Interviewer: The target is the ATP-dependent DNA helicase RecG from Bacteroidota, possibly just one domain of it: MVVVSELEFRNFKILLWPLPINIEEFIRGRIVENERIEYKKGWNPGSIYRSICAFANDFEDIGGGYIIIGIEENHGRPVLPPVGVSDEEIDRIQREMIGYNNLIRPVYFPKLSIEEVMGKKVLVIWVFSGDARPYEVPEEIKAKGKN

The starting design is a 77-residue minibinder: MTEEERNRMTLKEAEENSRRDDRAVERAKEVAKKHPEKAKEIKEILELLQEAMATSNKVKSERLHKEIVKRMDEIEQ

The two are predicted to dock like this:
Amino acid sequence: MVVVSELEFRNFKILLWPLPINIEEFIRGRIVENERIEYKKGWNPGSIYRSICAFANDFEDIGGGYIIIGIEENHGRPVLPPVGVSDEEIDRIQREMIGYNNLIRPVYFPKLSIEEVMGKKVLVIWVFSGDARPYEVPEEIKAKGKN
Amino acid sequence: MTEEERNRMTLKEAEENSRRDDRAVERAKEVAKKHPEKAKEIKEILELLQEAMATSNKVKSERLHKEIVKRMDEIEQ
Repeated sequence: MVVVSELEFRNFKILLWPLPINIEEFIRGRIVENERIEYKKGWNPGSIYRSICAFANDFEDIGGGYIIIGIEENHGRPVLPPVGVSDEEIDRIQREMIGYNNLIRPVYFPKLSIEEVMGKKVLVIWVFSGDARPYEVPEEIKAKGKN
Repeated sequence: MTEEERNRMTLKEAEENSRRDDRAVERAKEVAKKHPEKAKEIKEILELLQEAMATSNKVKSERLHKEIVKRMDEIEQ
């Protein structure tokens, strides 16, 4: 008898699909980080997954949010042009997210897009508010990103 | 206009569909625990779920979810 294991649920791939919005226009139209957009210079799983859970929980009922990796923040404002993310880092982040996404409880799968802003690639994690809150991640994510 | 462009989810549709995807994964976990003898059928459902979660085509997503629900209902009969 073959039994479906927790491992098979852990291996759901993150496939990229395009945002239905123009992220560059969003960024240029904002002077400061608003409550729905968070900028990250680079990949920091602990911080990023805390933000994912915060947006999914959406306790203030703002509709969730977006985390943009590859853009540095200074006093709530995006530093432009973006630092960007390399192709190698994009591939690594996608692989790591497969594992981290499967640790969110209850089940929640954020969406991922690669966007180009001012000639630089950035990663956008878009996090819609969930309907089975509260969402949390276990202690092993809080430590630090793996390299 | 291509068929893919015509059928692309809007932001609001993608939000609603994300919740539907997540609920389907949660149910599949429950069905798998209750019906370990149905492992082959459940693995096929997981393949459909992976495809559903990977598409921004709303027509394809709807068809996949209808099939997923049908197959899970059949297991639970």

How does it sit?

Designer: Every structure and binding effect here is a model's prediction, with no experiment behind it. The binder's second helix lies across target V107, Y108, F109 and F128, with polar contacts to S129 and D131. Its third helix runs along target V4, F9, F12 and L15.

Interviewer: The first variant has K43->A, Q50->K and M53->F. Binder K43 forms a salt bridge with target E8, Q50 hydrogen-bonds to the backbone of target K13, and M53 rests against target F12 and F109. Could these substitutions cost the binder some grip?

Designer: Yes, the predicted grip loosens greatly. The model cannot place this variant reliably. Disturbing polar contacts and hydrophobic packing together may be too much, but I can't single out a cause.

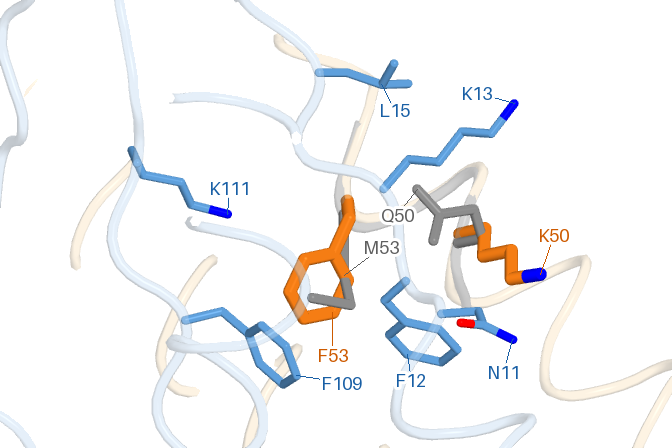
M53->F and Q50->K overlaid on the parent's pose near target F12, K13 and F109, with old side chains gray, new ones orange and target residues blue. The close-ups each come from a single predicted structure, whose polar contacts are dashed; the text goes by what most predictions agree on, which may be fewer bonds.

Interviewer: Take R8->S, S18->K and M53->I. Binder R8 grazes target P18, S18 meets target F128, and M53 covers target F12 and F109. My budget only covers improvements. Does this qualify?

Designer: It doesn't; predicted binding falls sharply, and no dependable pose emerges. Lysine may be too long for position 18, and branched isoleucine may fit differently from flexible methionine.

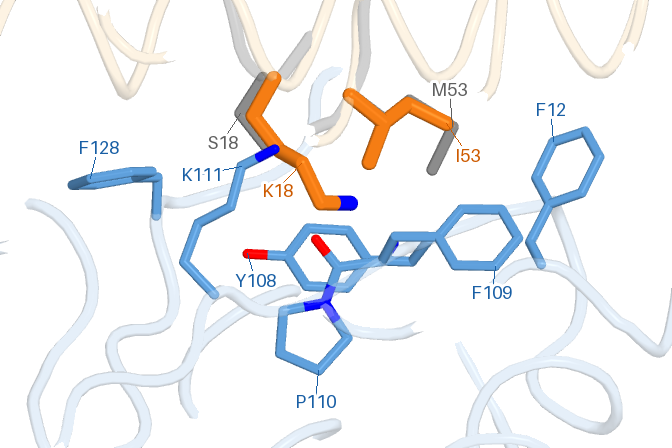
M53->I and S18->K overlaid on the parent's pose near target F12, F109, K111 and F128.

Interviewer: Binder R19 hydrogen-bonds to target S129 and touches D131. Binder D22 lies against target V107 and Y108 and bonds to the F109 backbone. Which direction does binding move with R19->Q and D22->N?

Designer: Upward, by a large predicted margin, so this becomes the parent sequence. Q19 and N22 keep the backbone hydrogen bonds, and both now touch target F128. Neutral amides may suit this aromatic patch because they can hydrogen-bond without burying a charge. The credit belongs to the pair.

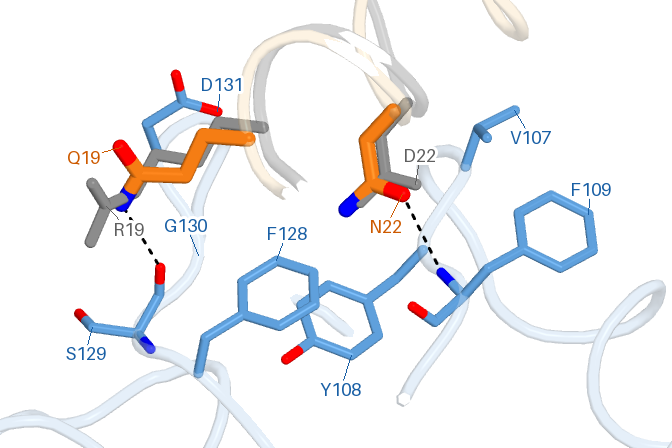
R19->Q and D22->N among target Y108, F109, F128, S129 and D131.

Interviewer: Binder E26 bonds to the backbone of target V107, while M53 sits on target F12 and F109. Do E26->S and M53->Q give better affinity than the parent sequence has?

Designer: No, much poorer predicted affinity. S26 still touches target V107 but loses the hydrogen bond, and Q53 loses target F109. Binder Q50 also gives up its backbone bond. Serine is probably too short, and glutamine a poor partner for aromatic rings.

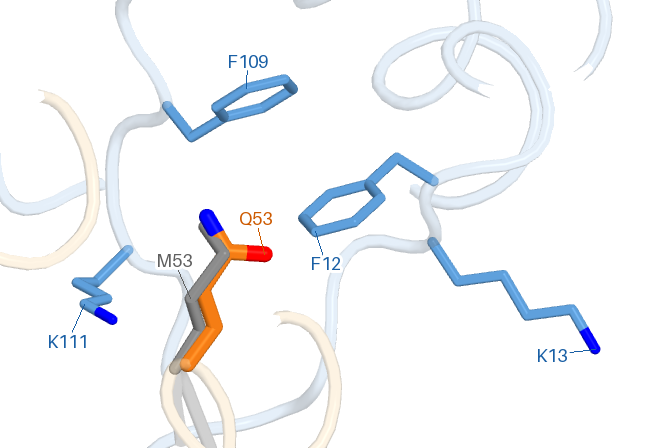
M53->Q beside target F12, K13, F109 and K111.

Interviewer: Binder Q19 bonds to the backbone of target S129, V25 nestles among target F9, F12, V107 and F109, and K29 touches target F9 and V107, near the positive R105. What do Q19->R, V25->I and K29->T do to affinity?

Designer: They reduce it heavily in the prediction. R19 lacks the S129 bond, I25 and T29 lose target F9, and binder E26 leaves target V107. Any relief from removing the charge beside target R105 seems outweighed.

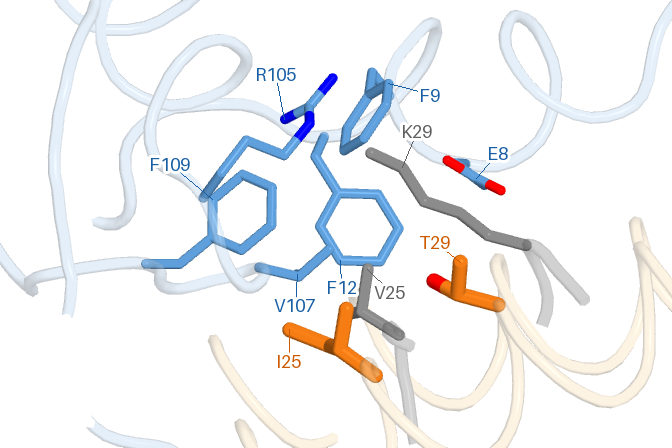
V25->I and K29->T near target F9, F12, R105 and V107.

Interviewer: Binder N22 bonds to the backbone of target F109, and M53 leans on target F12 and F109. Could N22->F with M53->Q weaken the hold?

Designer: Yes, the modelled hold is far weaker, with no trustworthy pose. Phenylalanine's side chain cannot make that hydrogen bond, though Q53 may contribute too.

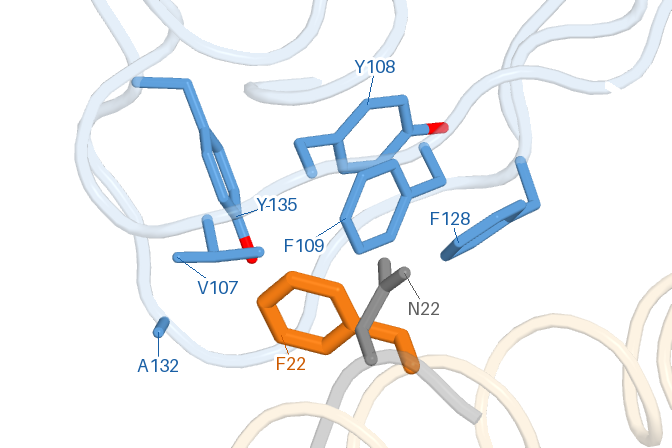
N22->F near target V107, Y108, F109 and F128.

Interviewer: Consider S18->T, E26->L and E51->H. Binder S18 touches target F128, E26 bonds to the target V107 backbone, and E51 has no stable contact. Is this worth my budget?

Designer: No; computed binding drops steeply. T18 adds a contact with target K111, but L26 cannot keep the hydrogen bond, and binder V25 loses target F12. H51 stays uninvolved. The missing bond is a plausible contributor, as with serine at 26.

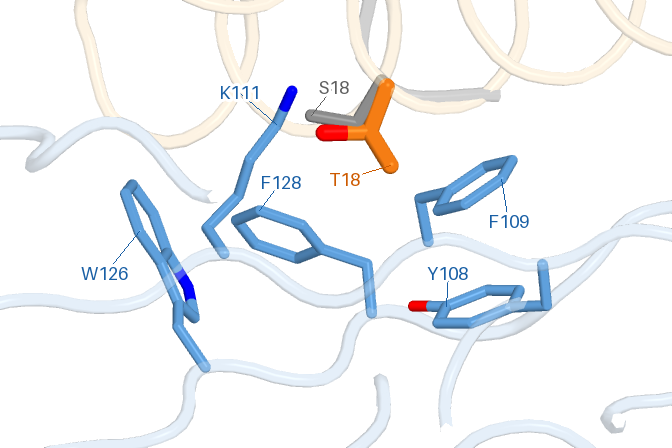
S18->T beside target K111, W126 and F128.

Interviewer: Binder S18 lies against target F128, R23 forms a salt bridge with target D131, and A54 touches target L15. Where does binding go with S18->N, R23->E and A54->V?

Designer: Far downward, the model predicts, and it cannot settle on a placement. E23 would put a negative charge opposite target D131, which could repel it. The other substitutions add bulk at existing contacts.

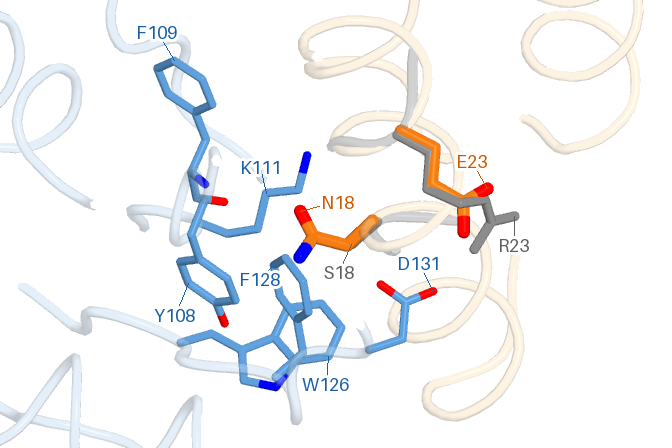
S18->N and R23->E overlaid on the parent's pose near target F128 and D131.

Interviewer: Binder A32 touches target S5, A52 has no lasting contact, and S56 meets target W17. Do A32->G, A52->V and S56->A beat the parent sequence on affinity?

Designer: Yes, predicted affinity is better, and this becomes the parent sequence. A56 stays against target W17, while G32 and V52 make no regular contact. Elsewhere, binder E15 regains target F128, and binder D21 loses its salt bridge to target K111. Alanine may suit the tryptophan ring, but the contacts don't clearly explain the gain.

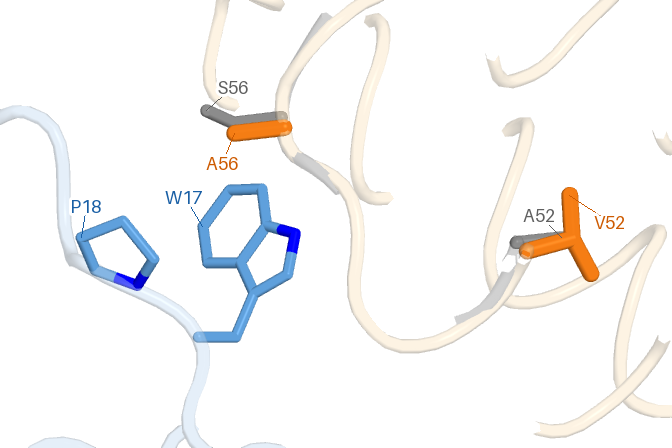
S56->A and A52->V, with target W17 and P18.

Interviewer: Binder V25 now contacts target F12, V107 and F109, and R71 stays clear of the target. What happens to affinity with V25->A and R71->K?

Designer: It is predicted to stay about level, so the parent sequence stands. A25 trades those contacts for target F9, and K71 remains away. Binder N22 picks up target F128, and binder Q50 packs against target K13, which may compensate. Valine at 25 appears dispensable.

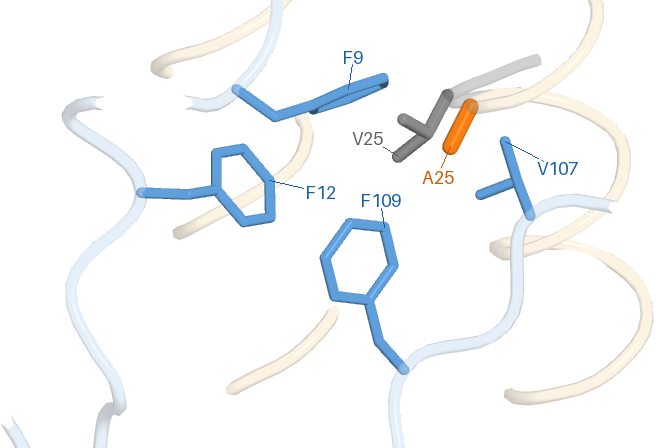
V25->A among target F9, F12, V107 and F109.

Interviewer: Binder E15 lies on target W126 and F128, and K43 only brushes target E8. Could E15->F and K43->A loosen the grip?

Designer: Yes, considerably, according to the model. F15 keeps both aromatic neighbors and adds target S129, but A43 detaches and binder A56 loses target W17. The contacts hardly account for so large a drop, and an extra ring is no guarantee of improvement.

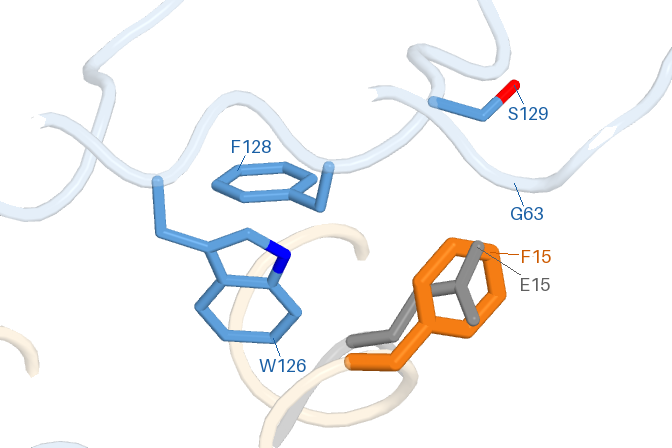
E15->F beside target W126, F128 and S129.

Interviewer: Binder L11 packs against target P20 and W126. Binder N22 touches target V107 and Y108 and bonds to the F109 backbone. Do L11->Q and N22->T earn a place in the budget?

Designer: They don't; expected binding is much lower. The binder shifts position. Q11 swaps target W126 for a hydrogen bond to target Y66, and T22 retains only target V107. The new bond probably cannot repay the lost hydrophobic packing and backbone bond.

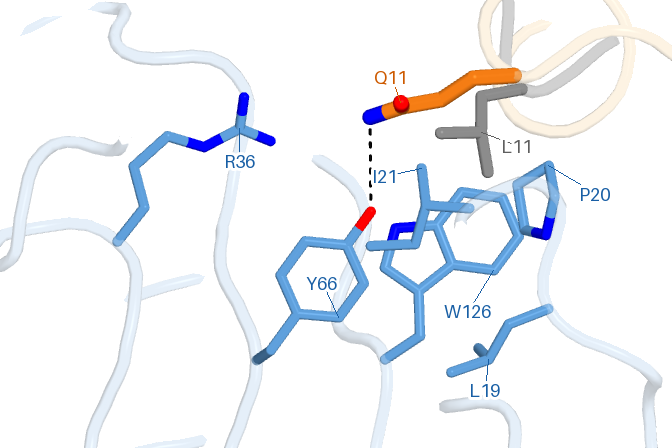
L11->Q near target P20, Y66 and W126.

Interviewer: Binder R23 pairs with target D131, while K29 touches target F9 near the like-charged R105. Which way do R23->M and K29->M push binding?

Designer: Strongly downward in the prediction. M29 contacts target E6 and F9, but M23 scarcely reaches target D131, and binder E26 loses its backbone bond. The salt bridge may be worth more than removing the repulsion.

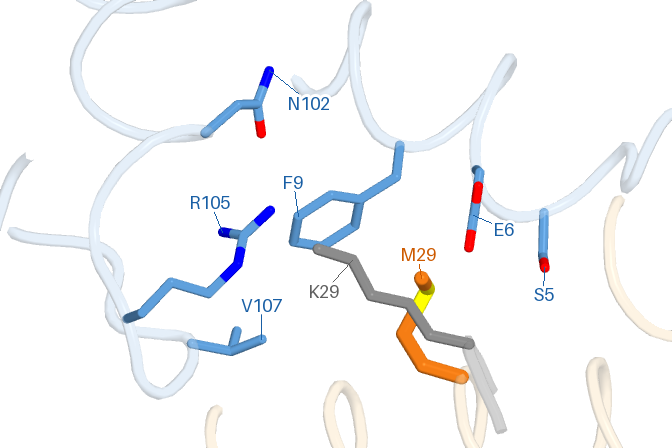
K29->M near target E6, F9 and R105.

Interviewer: Binder N22 holds the backbone of target F109, and A56 rests on target W17. Is affinity higher than the parent's with N22->L and A56->S?

Designer: No, it is predicted to be far lower. S56 still meets target W17. L22 packs against target V107, Y108 and F128 without the hydrogen bond, and binder V25 loses target F109. Leucine is close to asparagine in size, which suggests the amide matters, although the return to serine could also cost something.

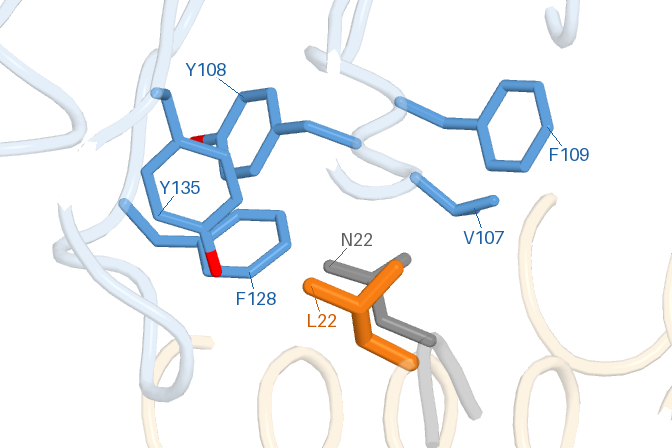
N22->L among target V107, Y108, F109 and F128.

Interviewer: Binder S18 touches target F128, and M53 spans target F12 and F109. How do S18->W and M53->V affect affinity?

Designer: They cut predicted affinity severely and leave the pose uncertain. Tryptophan may crowd position 18, while valine lacks methionine's reach. Every replacement at either position accompanies a loss, though never as a lone substitution.

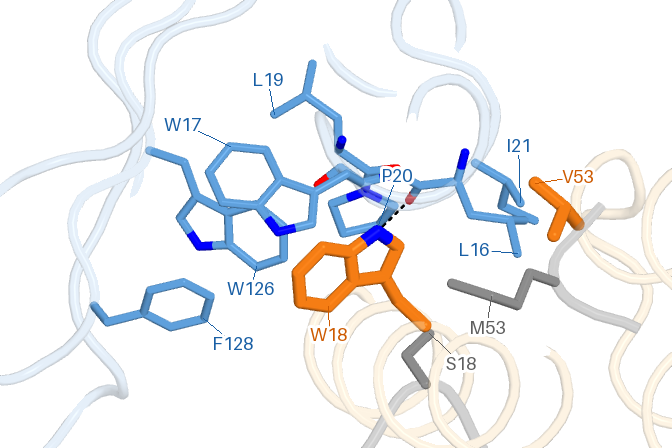
S18->W and M53->V, with target W17, P20, W126 and F128.

Interviewer: Neither binder P36, in a loop, nor E51, in the third helix, makes steady contact with the target. Could P36->K and E51->V cost any grip?

Designer: Yes, a great deal of predicted grip, and no convincing pose remains. Direct contacts don't explain it. Losing a loop proline or putting valine in a helix might disturb the binder's own shape.

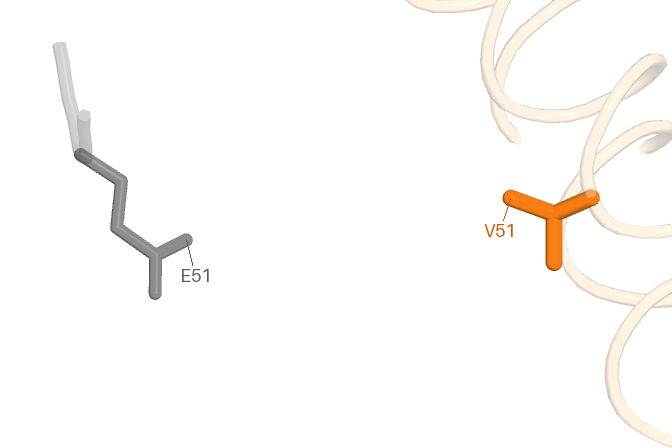
E51->V overlaid on the parent's pose, with no target residue close enough to draw.

Interviewer: Binder L49 touches target F12, as does M53, which also reaches target F109. Would you fund L49->F with M53->A as an improvement?

Designer: No; modelled binding falls a long way, and the placement is unreliable. A larger side chain at 49 apparently cannot make up for a smaller one at 53, and might itself crowd target F12.

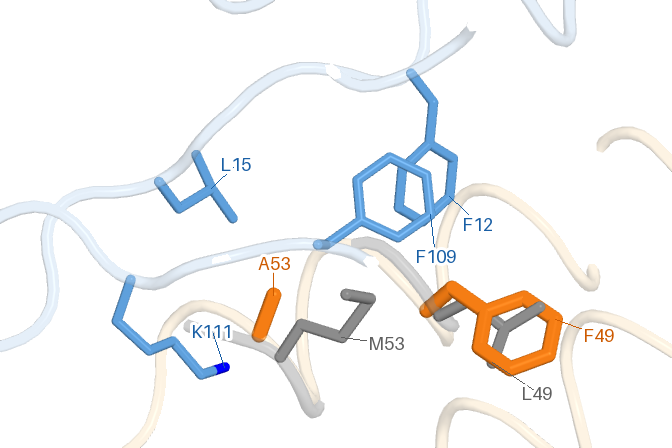
M53->A and L49->F overlaid on the parent's pose near target F12, L15 and F109.

Interviewer: Which design comes out best overall?

Designer: The one carrying R19->Q, D22->N, A32->G, A52->V and S56->A. It is predicted to bind far better than the start, with a confidently modelled interface: MTEEERNRMTLKEAEENSQRDNRAVERAKEVGKKHPEKAKEIKEILELLQEVMATANKVKSERLHKEIVKRMDEIEQ

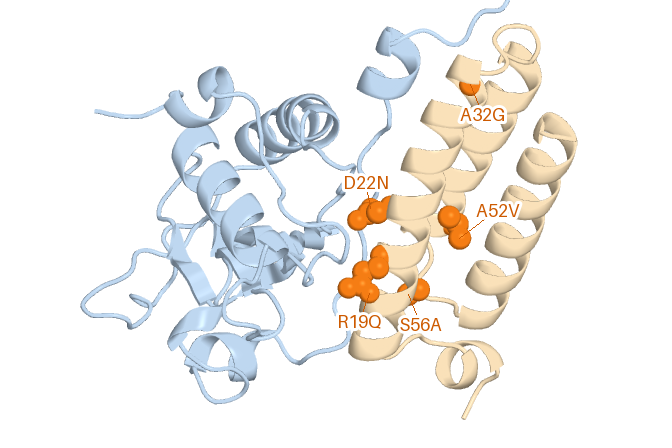
The whole final complex, with the target pale blue, the binder pale orange and side chains that differ from the start as orange spheres.

Interviewer: What does this target want from a binder?

Designer: The predictions favor hydrophobic packing supported by hydrogen bonds to the target's backbone. On the polar side, that means neutral amides at binder 19 and 22 for target S129 and F109, E26 for target V107, Q50 for target K13, and a positive R23 opposite target D131. For packing, they favor binder L46, L49 and a flexible M53 around target F12, and L11 against target P20 and W126. Small side chains fit at binder 18 and 56, beside target F128 and W17, while 25 seems to accept valine or alanine.

They disfavor bulk at binder 18, replacing M53, removing the positive charge at 23, and trading backbone hydrogen bonds for hydrophobic contact. Even positions away from the interface deserve care. Since every variant combines substitutions, each of these preferences is an inference.